# Substitutions in an antibody Fv directed at a Methylovorus DUF2171 protein

The binder, an antibody Fv, covered two neighboring features of a DUF2171 domain-containing protein from Methylovorus: a polar loop running into a strand, and a helix with the loop that follows it. All structures and binding effects described here were computed, and none was measured.

Target sequence: MSVSHAILPGMPVLSAQNTKVGTVDGLEGTNLIKLTKDEQGQHHYIPKDWVASTDNAEVKLSCDEKRAVSEWLTQPN

Starting design: VH: EVKLLESGPGLVAPSESLSITCTISGFSVSDHAISWIRQPPGKGLEWLGVIKADGKLNFNSLFKSRLSITRDNSKSQVFLEMDSLQTDDTAMYYCAKMASPGVLDYWGQGTSVTVSS VL: EIVMTQSPKFMSTSIGDRVNITCKATQNALFYLTWYQQKPGQSPQALIFLADIRNTGVPARFTGSGSGTDFTLTINNVKSEDLADYFCLQTGSKPLTFGSGTKLEIK

This is the structural model for those sequences.
């Protein structure tokens, strides 16, 4: 699915069920979104391929929160 | 290979302070949160507190007034300090690496602390 | 604070049996529940994280299930090396709180 708007720092990242997964810190390489530090002070990285929509200044994912937090990366690959 | 190793005094007199060092290899101490946990003899595990990757702290409110957690990033060490020890502070003390989201995935071997006159 | 009630405290079982260990939370922990195995003389090892995701290297006979307030660790086809203490940890709310533990003995 094509992304209709830019992915910018500060945008919330939401699961398919609109639960918050994180906040965009920036892009990493060609294929990852870097998230701001979480409650443990860690950055995480999610694939751009998970993005279903960037409407309303939000990054909406195609997967649920549990899958996102179980599969996200702690370092770029 | 991820390793955590606790080093403490073994024996502490009542009313004195405890200092335990967690020495870490296999990851950067600034990239992951480190929790401290203890297990009194014959009892369950108790979470004491955490130093987050960014250096911010959270403590279990039961221990907050007596605890300090610090780290030295250049030495890859995290330190637990506890004041005013009593005999019921006797326990095995662990440090553990926290993976996101909130999993203690690697634990040290633990160090035994006995509080006795 | 979320109190985790774990049962049973002790379980004596035979090789090949199926064992269920439960943790019940006083408040919703969502899926933020980890199961640990602690073999005699060893530090805890994570078996199952996020309620039902098996850690790398953990045999398929260990499964986790549940969410919210009710969580179960199931050990199918128990083997002699499963002699250990088992406990849960909830990380959905601070302070982090552990189940009281289950000592599994093999007949």
């Amino acid at each position: 699915m094509s992304v209709s708007h830019a992915i910018l720092p500060g945008m919330p990242v939401l699961s398919a069920q609109n639960t918050k997964v994180g906040t965009v810190d920036g892009l990493e390489g060609t294929n990852l979104i870097k998230l701001t530090k979480d409650e443990q002070g860690q950055h995480h990285y999610i694939p751009k391929d998970w993005v279903a929509s960037t409407d309303n200044a939000e990054v909406k994912l195609s997967c649920d929160e549990k899958r996102a937090v179980s599969e996200w990366l702690t370092q770029p690959n | 290979e991820v390793k955590l190793l606790e080093s403490g005094p073994g024996l502490v007199a009542p009313s004195e302070s405890l200092s335990i060092t967690c020495t870490i290899s296999g990851f950067s101490v600034s990239d992951h949160a480190i929790s401290w946990i203890r297990q009194p003899p014959g009892k369950g595990l108790e979470w004491l507190g955490v130093i987050k990757a960014d250096g911010k702290l959270n403590f279990n409110s039961l221990f907050k007034s007596r605890l300090s957690i610090t780290r030295d990033n250049s030495k890859s060490q995290v330190f637990l300090e506890m004041d005013s020890l009593q005999t019921d502070d006797t326990a095995m003390y662990y440090c553990a690496k926290m993976a996101s989201p909130g999993v203690l995935d690697y634990w040290g071997q633990g160090t035994s602390v006995t509080v006795s006159s | 604070e979320i109190v985790m009630t774990q049962s049973p405290k002790f379980m004596s079982t035979s090789i090949g049996d199926r064992v269920n260990i439960t943790c019940k939370a006083t408040q919703n922990a969502l899926f933020y529940l980890t199961w640990y195995q602690q073999k005699p003389g060893q530090s805890p090892q994570a078996l199952i994280f996020l309620a039902d995701i098996r850690n790398t290297g953990v045999p398929a006979r260990f499964t986790g299930s549940g969410s919210g307030t009710d969580f179960t660790l199931t050990i199918n086809n128990v083997k002699s090396e499963d002699l250990a203490d088992y406990f849960c940890l909830q990380t959905g709310s601070k302070p982090l709180t552990f189940g009281s533990g289950t000592k599994l003995e093999i007949k």

Numbering is sequential along each chain rather than by an antibody scheme. Binder residues are marked VH or VL, and unmarked residues belong to the target. Each round was compared with the parent, the best design up to that point.

## Round 1: VH G102Y with VL F31Y, L50R and K94Q

VL Phe31 lay against Glu65, Lys66 and Val69 of the helix, while VL Leu50 touched Ser70 and made a backbone hydrogen bond to Lys66. VL Lys94 grazed Glu39, and VH Gly102 had no lasting contact. The calculation disfavored the four substitutions, and the variant could not be placed reliably. Arginine near Lys66 may have been repelled, but no single cause was isolated.

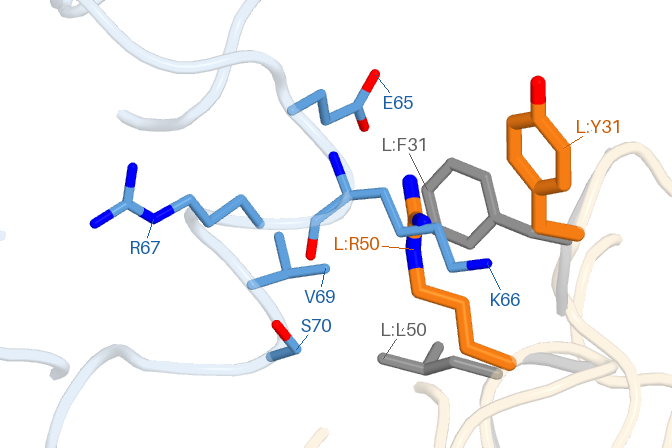
VL L50R and F31Y, overlaid on the parent's pose near Glu65, Lys66, Val69 and Ser70, with old side chains gray, new ones orange and target residues blue. Only one of the repeated predictions is pictured each time, with dashes for its possible hydrogen bonds; the discussion ignores those that don't recur across predictions.

## Round 2: VL I53L

VL Ile53, in CDR-L2, rested against Lys66. The calculation was essentially indifferent to leucine, and the parent was retained. The pose was uncertain, though a similarly sized hydrocarbon could plausibly serve the same role.

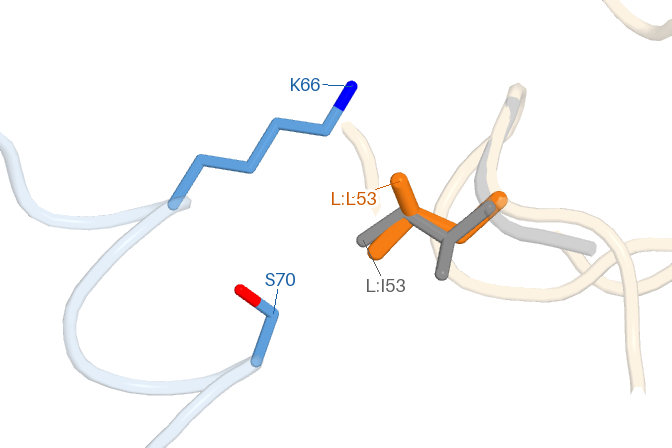
VL I53L beside Lys66 and Ser70.

## Round 3: VH S100L

VH Ser100, in CDR-H3, hydrogen-bonded to Asp38 and His44 and lay against the histidine. Leucine was disfavored, with no dependable pose. Its larger, nonpolar side chain may have crowded this polar site.

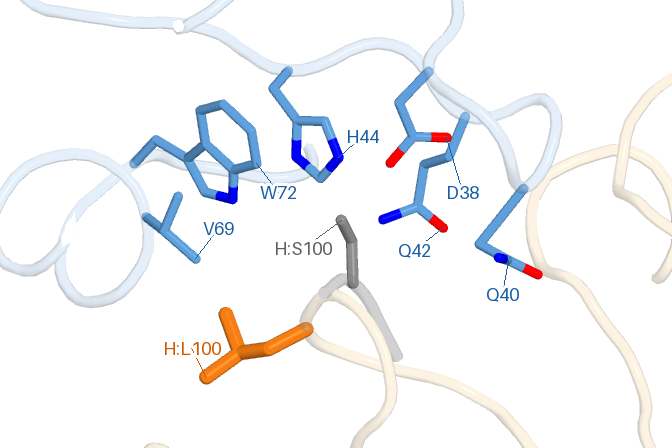
VH S100L among Asp38, Gln42, His44 and Trp72.

## Round 4: VH A53V, D54S and S100K with VL F31K

VH Ala53 touched Gly41 and shared a backbone hydrogen bond with Gln40, and VH Asp54 brushed Lys37 and Gly41. VH Ser100 and VL Phe31 held their contacts at His44 and the helix, respectively. This set was disfavored and left the binding mode unresolved. Crowding at VH 100 or a positive charge near Lys66 could have contributed.

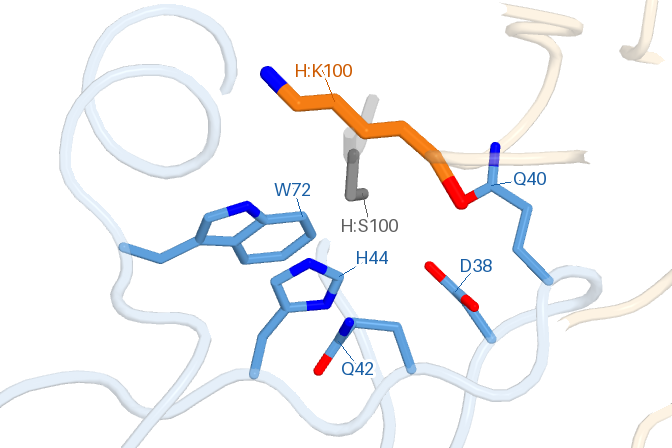
VH S100K near Asp38, His44 and Trp72.

## Round 5: VH D31S and S100W with VL F31E and L50Y

VH Asp31 only skimmed Gln42, whereas VH Ser100 bonded to Asp38 and His44, and VL Phe31 and VL Leu50 covered the helix. The calculation disfavored the combination and settled on no clear pose. Bulky tryptophan and a glutamate near Glu65 were both plausible liabilities.

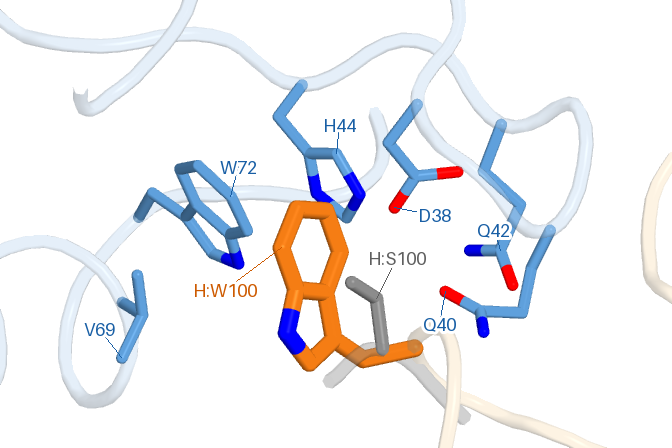
VH S100W, overlaid on the parent's pose near Asp38, His44 and Trp72.

## Round 6: VH P101D

VH Pro101 sat against Val69. Aspartate was disfavored, and its contacts could not be established. A short, charged side chain probably suited the nonpolar valine poorly.

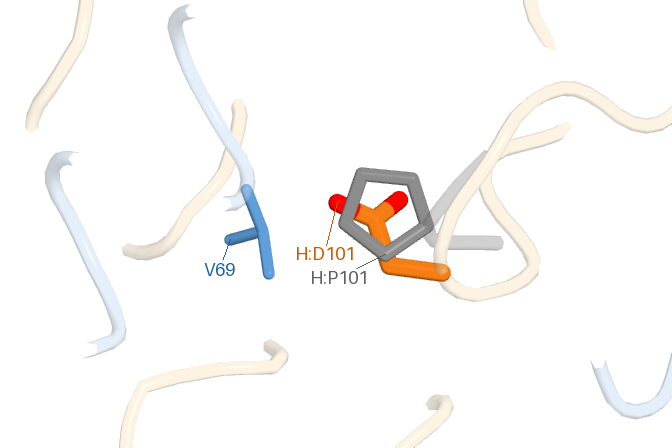
VH P101D beside Val69.

## Round 7: VH H32Y with VL K94E

VH His32 hydrogen-bonded to Gln42, and VL Lys94 lay at the fringe of Glu39. The pair was favored by the calculation and became the parent.

VH Tyr32 made only light contact with Gln42, Thr74 and Gln75, but VL Glu94 formed a hydrogen bond to Gln40, whose amide can donate to a carboxylate. VH Ser100 gained a bond to Trp72, and VH Lys52 stopped resting on Glu39. The new bonds may explain the gain, which could not be assigned to either substitution alone.

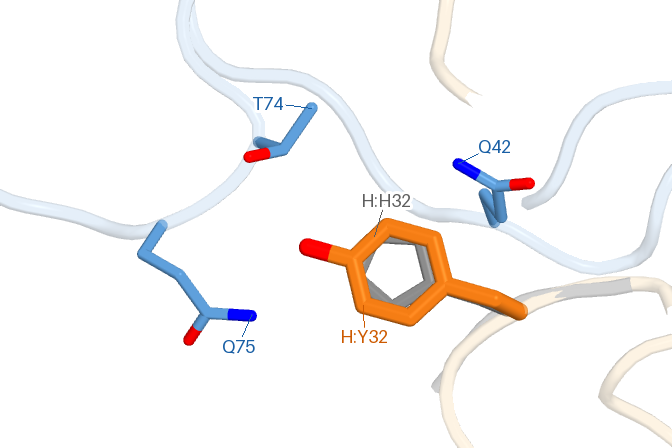
VH H32Y near Gln42, Thr74 and Gln75.

## Round 8: VL D52N

VL Asp52 formed a salt bridge with Lys66. The calculation strongly disfavored asparagine and gave no trustworthy pose. Because asparagine keeps nearly the same shape while removing the charge, the ion pair was probably an important anchor.

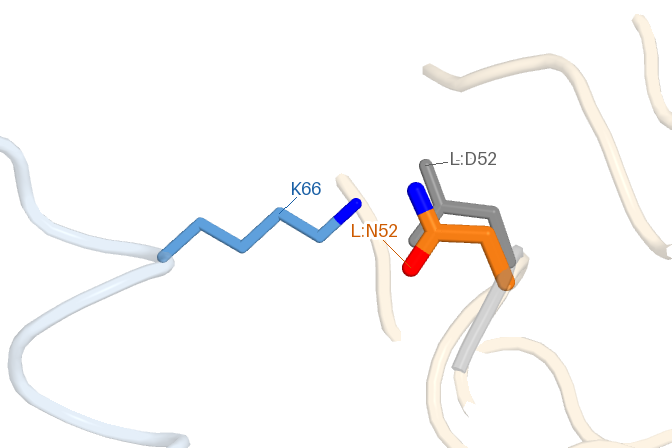
VL D52N, overlaid on the parent's pose beside Lys66.

## Round 9: VH D54S

VH Asp54, in CDR-H2, made glancing contact with Lys37 and Gly41. Serine, now tested alone, was disfavored, and the pose was indeterminate. Such faint contacts hardly explained the result, although longer-range attraction to Lys37 may have been lost.

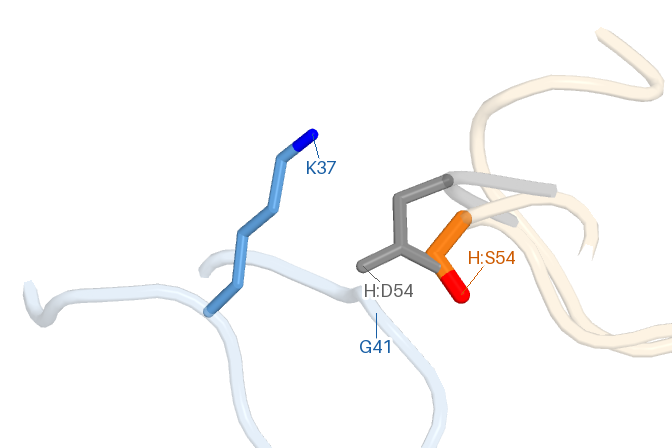
VH D54S near Lys37 and Gly41.

## Round 10: VH S100G

In this parent, VH Ser100 hydrogen-bonded to His44 and Trp72. Removing its side chain was favored, and glycine was carried forward.

VH Gly100 bonded to Trp72 through the backbone and gave up the bond to His44. VH Ala33 gained a backbone hydrogen bond to Gln42, and VL Leu50 reached Val69. Together with the leucine result, this suggested that room for close approach mattered more than the serine hydroxyl.

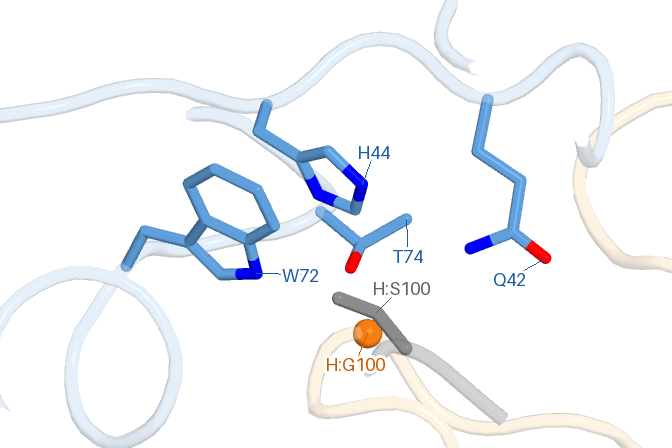
VH S100G among Gln42, His44, Trp72 and Thr74.

## Round 11: VH D31E, A33Y, D54L and A99G

VH Ala33 touched Gln40 and made its backbone bond to Gln42, while VH Asp54 lay on Gly41. VH Asp31 brushed Gln42, Thr74 and Gln75, and VH Ala99 grazed Gln42. These substitutions were heavily disfavored, with no reliable placement. Tyrosine may have overfilled the space beside Gln40, though losing VH Asp54 had already proved costly alone.

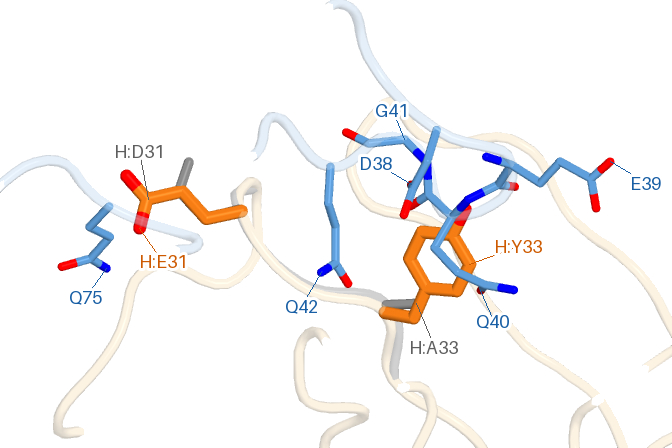
VH A33Y and D31E, overlaid on the parent's pose near Gln40, Gln42 and Gln75.

## Round 12: VL F31V

The ring of VL Phe31, in CDR-L1, lay across Glu65 and Lys66. Valine was disfavored by a wide margin and left the pose in doubt. Hydrophobicity alone seemed insufficient, perhaps because a broad ring was needed to cover the aliphatic stems of these charged residues.

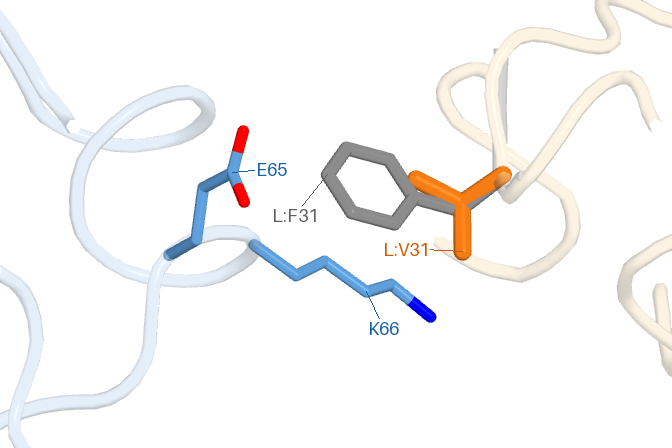
VL F31V, overlaid on the parent's pose beside Glu65 and Lys66.

## Round 13: VH Y32N with VL F31Q, D52H and I53V

VH Tyr32 rested on Thr74. All three VL residues met Lys66, VL Asp52 through its salt bridge, and VL Phe31 also touched Glu65. The calculation strongly disfavored the variant and could not position it with confidence. This agreed with the separate losses of the ring and the charge, without revealing each substitution's share.

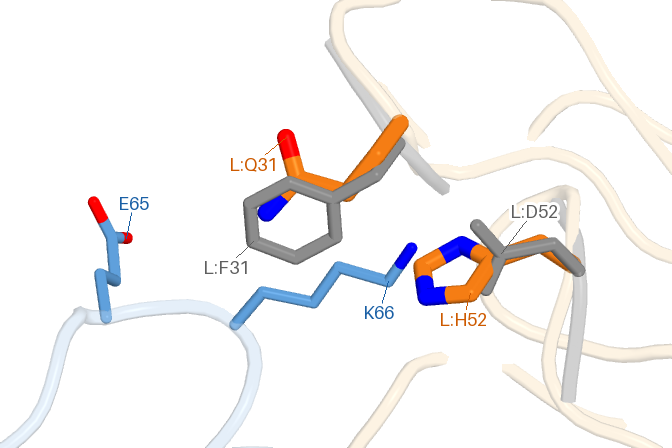
VL F31Q and D52H, overlaid on the parent's pose beside Glu65 and Lys66.

## Round 14: VH P101Q

VH Pro101 now lay against Ser70. The calculation favored glutamine, which entered the parent.

VH Gln101 kept that contact and hydrogen-bonded to the backbone of Val69 and Trp72. The backbone bond to Gln42 passed from VH Ala33 to VH Met98. A long, neutral amide could probably reach and donate to backbone carbonyls at the helix end, which the aspartate tried in an earlier parent could not do.

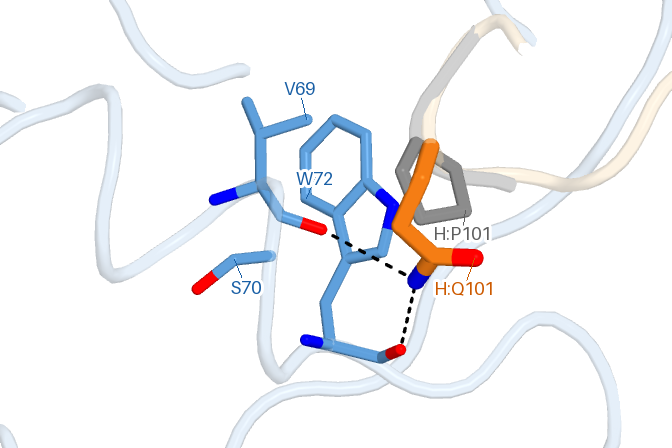
VH P101Q beside Val69, Ser70 and Trp72.

## Round 15: VH V29I, M98L, A99S and G102L

VH Met98 lay on Gln40 and made the backbone bond to Gln42, a residue that VH Ala99 grazed. VH Val29 and VH Gly102 had no persistent target contact. The group was favored and retained.

VH Leu98 and VH Ser99 preserved their predecessors' contacts, VH Leu102 brushed Gln40, and VH Ile29 stayed clear of the target. VH Gln101 settled against Val69, while VH Ala33 lost contact with Gln40 and VL Ile53 with Lys66. These shifts did not clearly explain the gain, and no substitution could be credited individually.

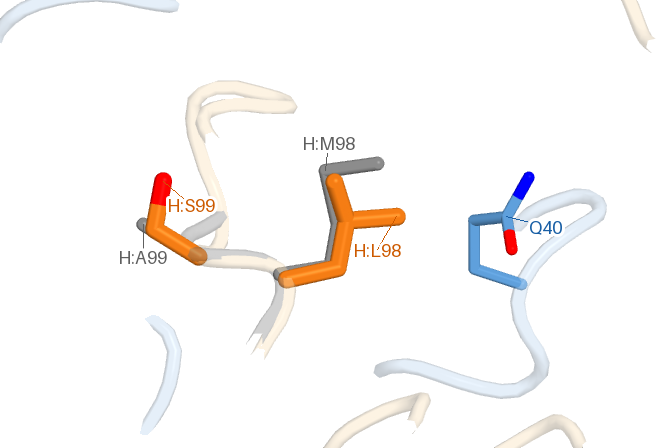
VH M98L and A99S near Gln40.

## The resulting design and the preferences of the target

The best design came from round 15 and carried VH V29I, H32Y, M98L, A99S, S100G, P101Q and G102L with VL K94E. The calculation strongly favored it over the starting design and modelled its interface with confidence.

Final design: VH: EVKLLESGPGLVAPSESLSITCTISGFSISDYAISWIRQPPGKGLEWLGVIKADGKLNFNSLFKSRLSITRDNSKSQVFLEMDSLQTDDTAMYYCAKLSGQLVLDYWGQGTSVTVSS VL: EIVMTQSPKFMSTSIGDRVNITCKATQNALFYLTWYQQKPGQSPQALIFLADIRNTGVPARFTGSGSGTDFTLTINNVKSEDLADYFCLQTGSEPLTFGSGTKLEIK

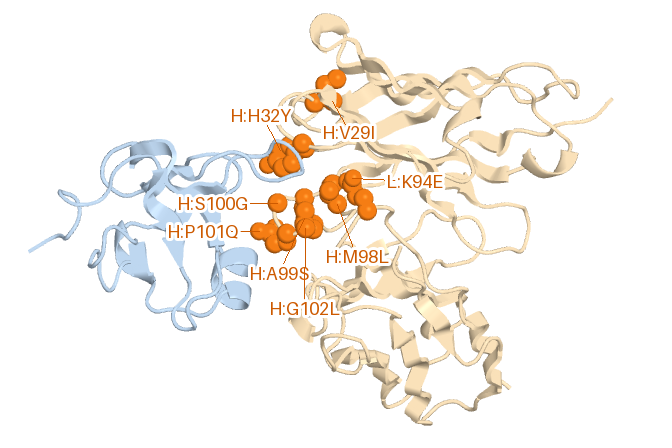
The final complex, with the target pale blue, the binder pale orange and side chains that differ from the start as orange spheres.

On the helix, the predictions favored a carboxylate at VL 52 to pair with Lys66 and phenylalanine at VL 31 to cover Glu65, Lys66 and Val69, with VL Leu50 alongside. In CDR-H3 they favored glycine at VH 100, close to Trp72, and a neutral amide at VH 101 to bond with the target backbone.

The Glu39–Gln42 loop was held by VH Lys52, by backbone bonds from VH Ala53 and VH Leu98, and by VL Glu94. The predictions preferred aspartate to serine at VH 54. VH Tyr32 and VH Asp31 met Thr74 and Gln75, although their separate contributions were untested.

The changes to avoid, according to the predictions, were above all neutralizing VL Asp52 or shrinking VL Phe31, followed by adding bulk at VH 100 or placing aspartate at VH 101.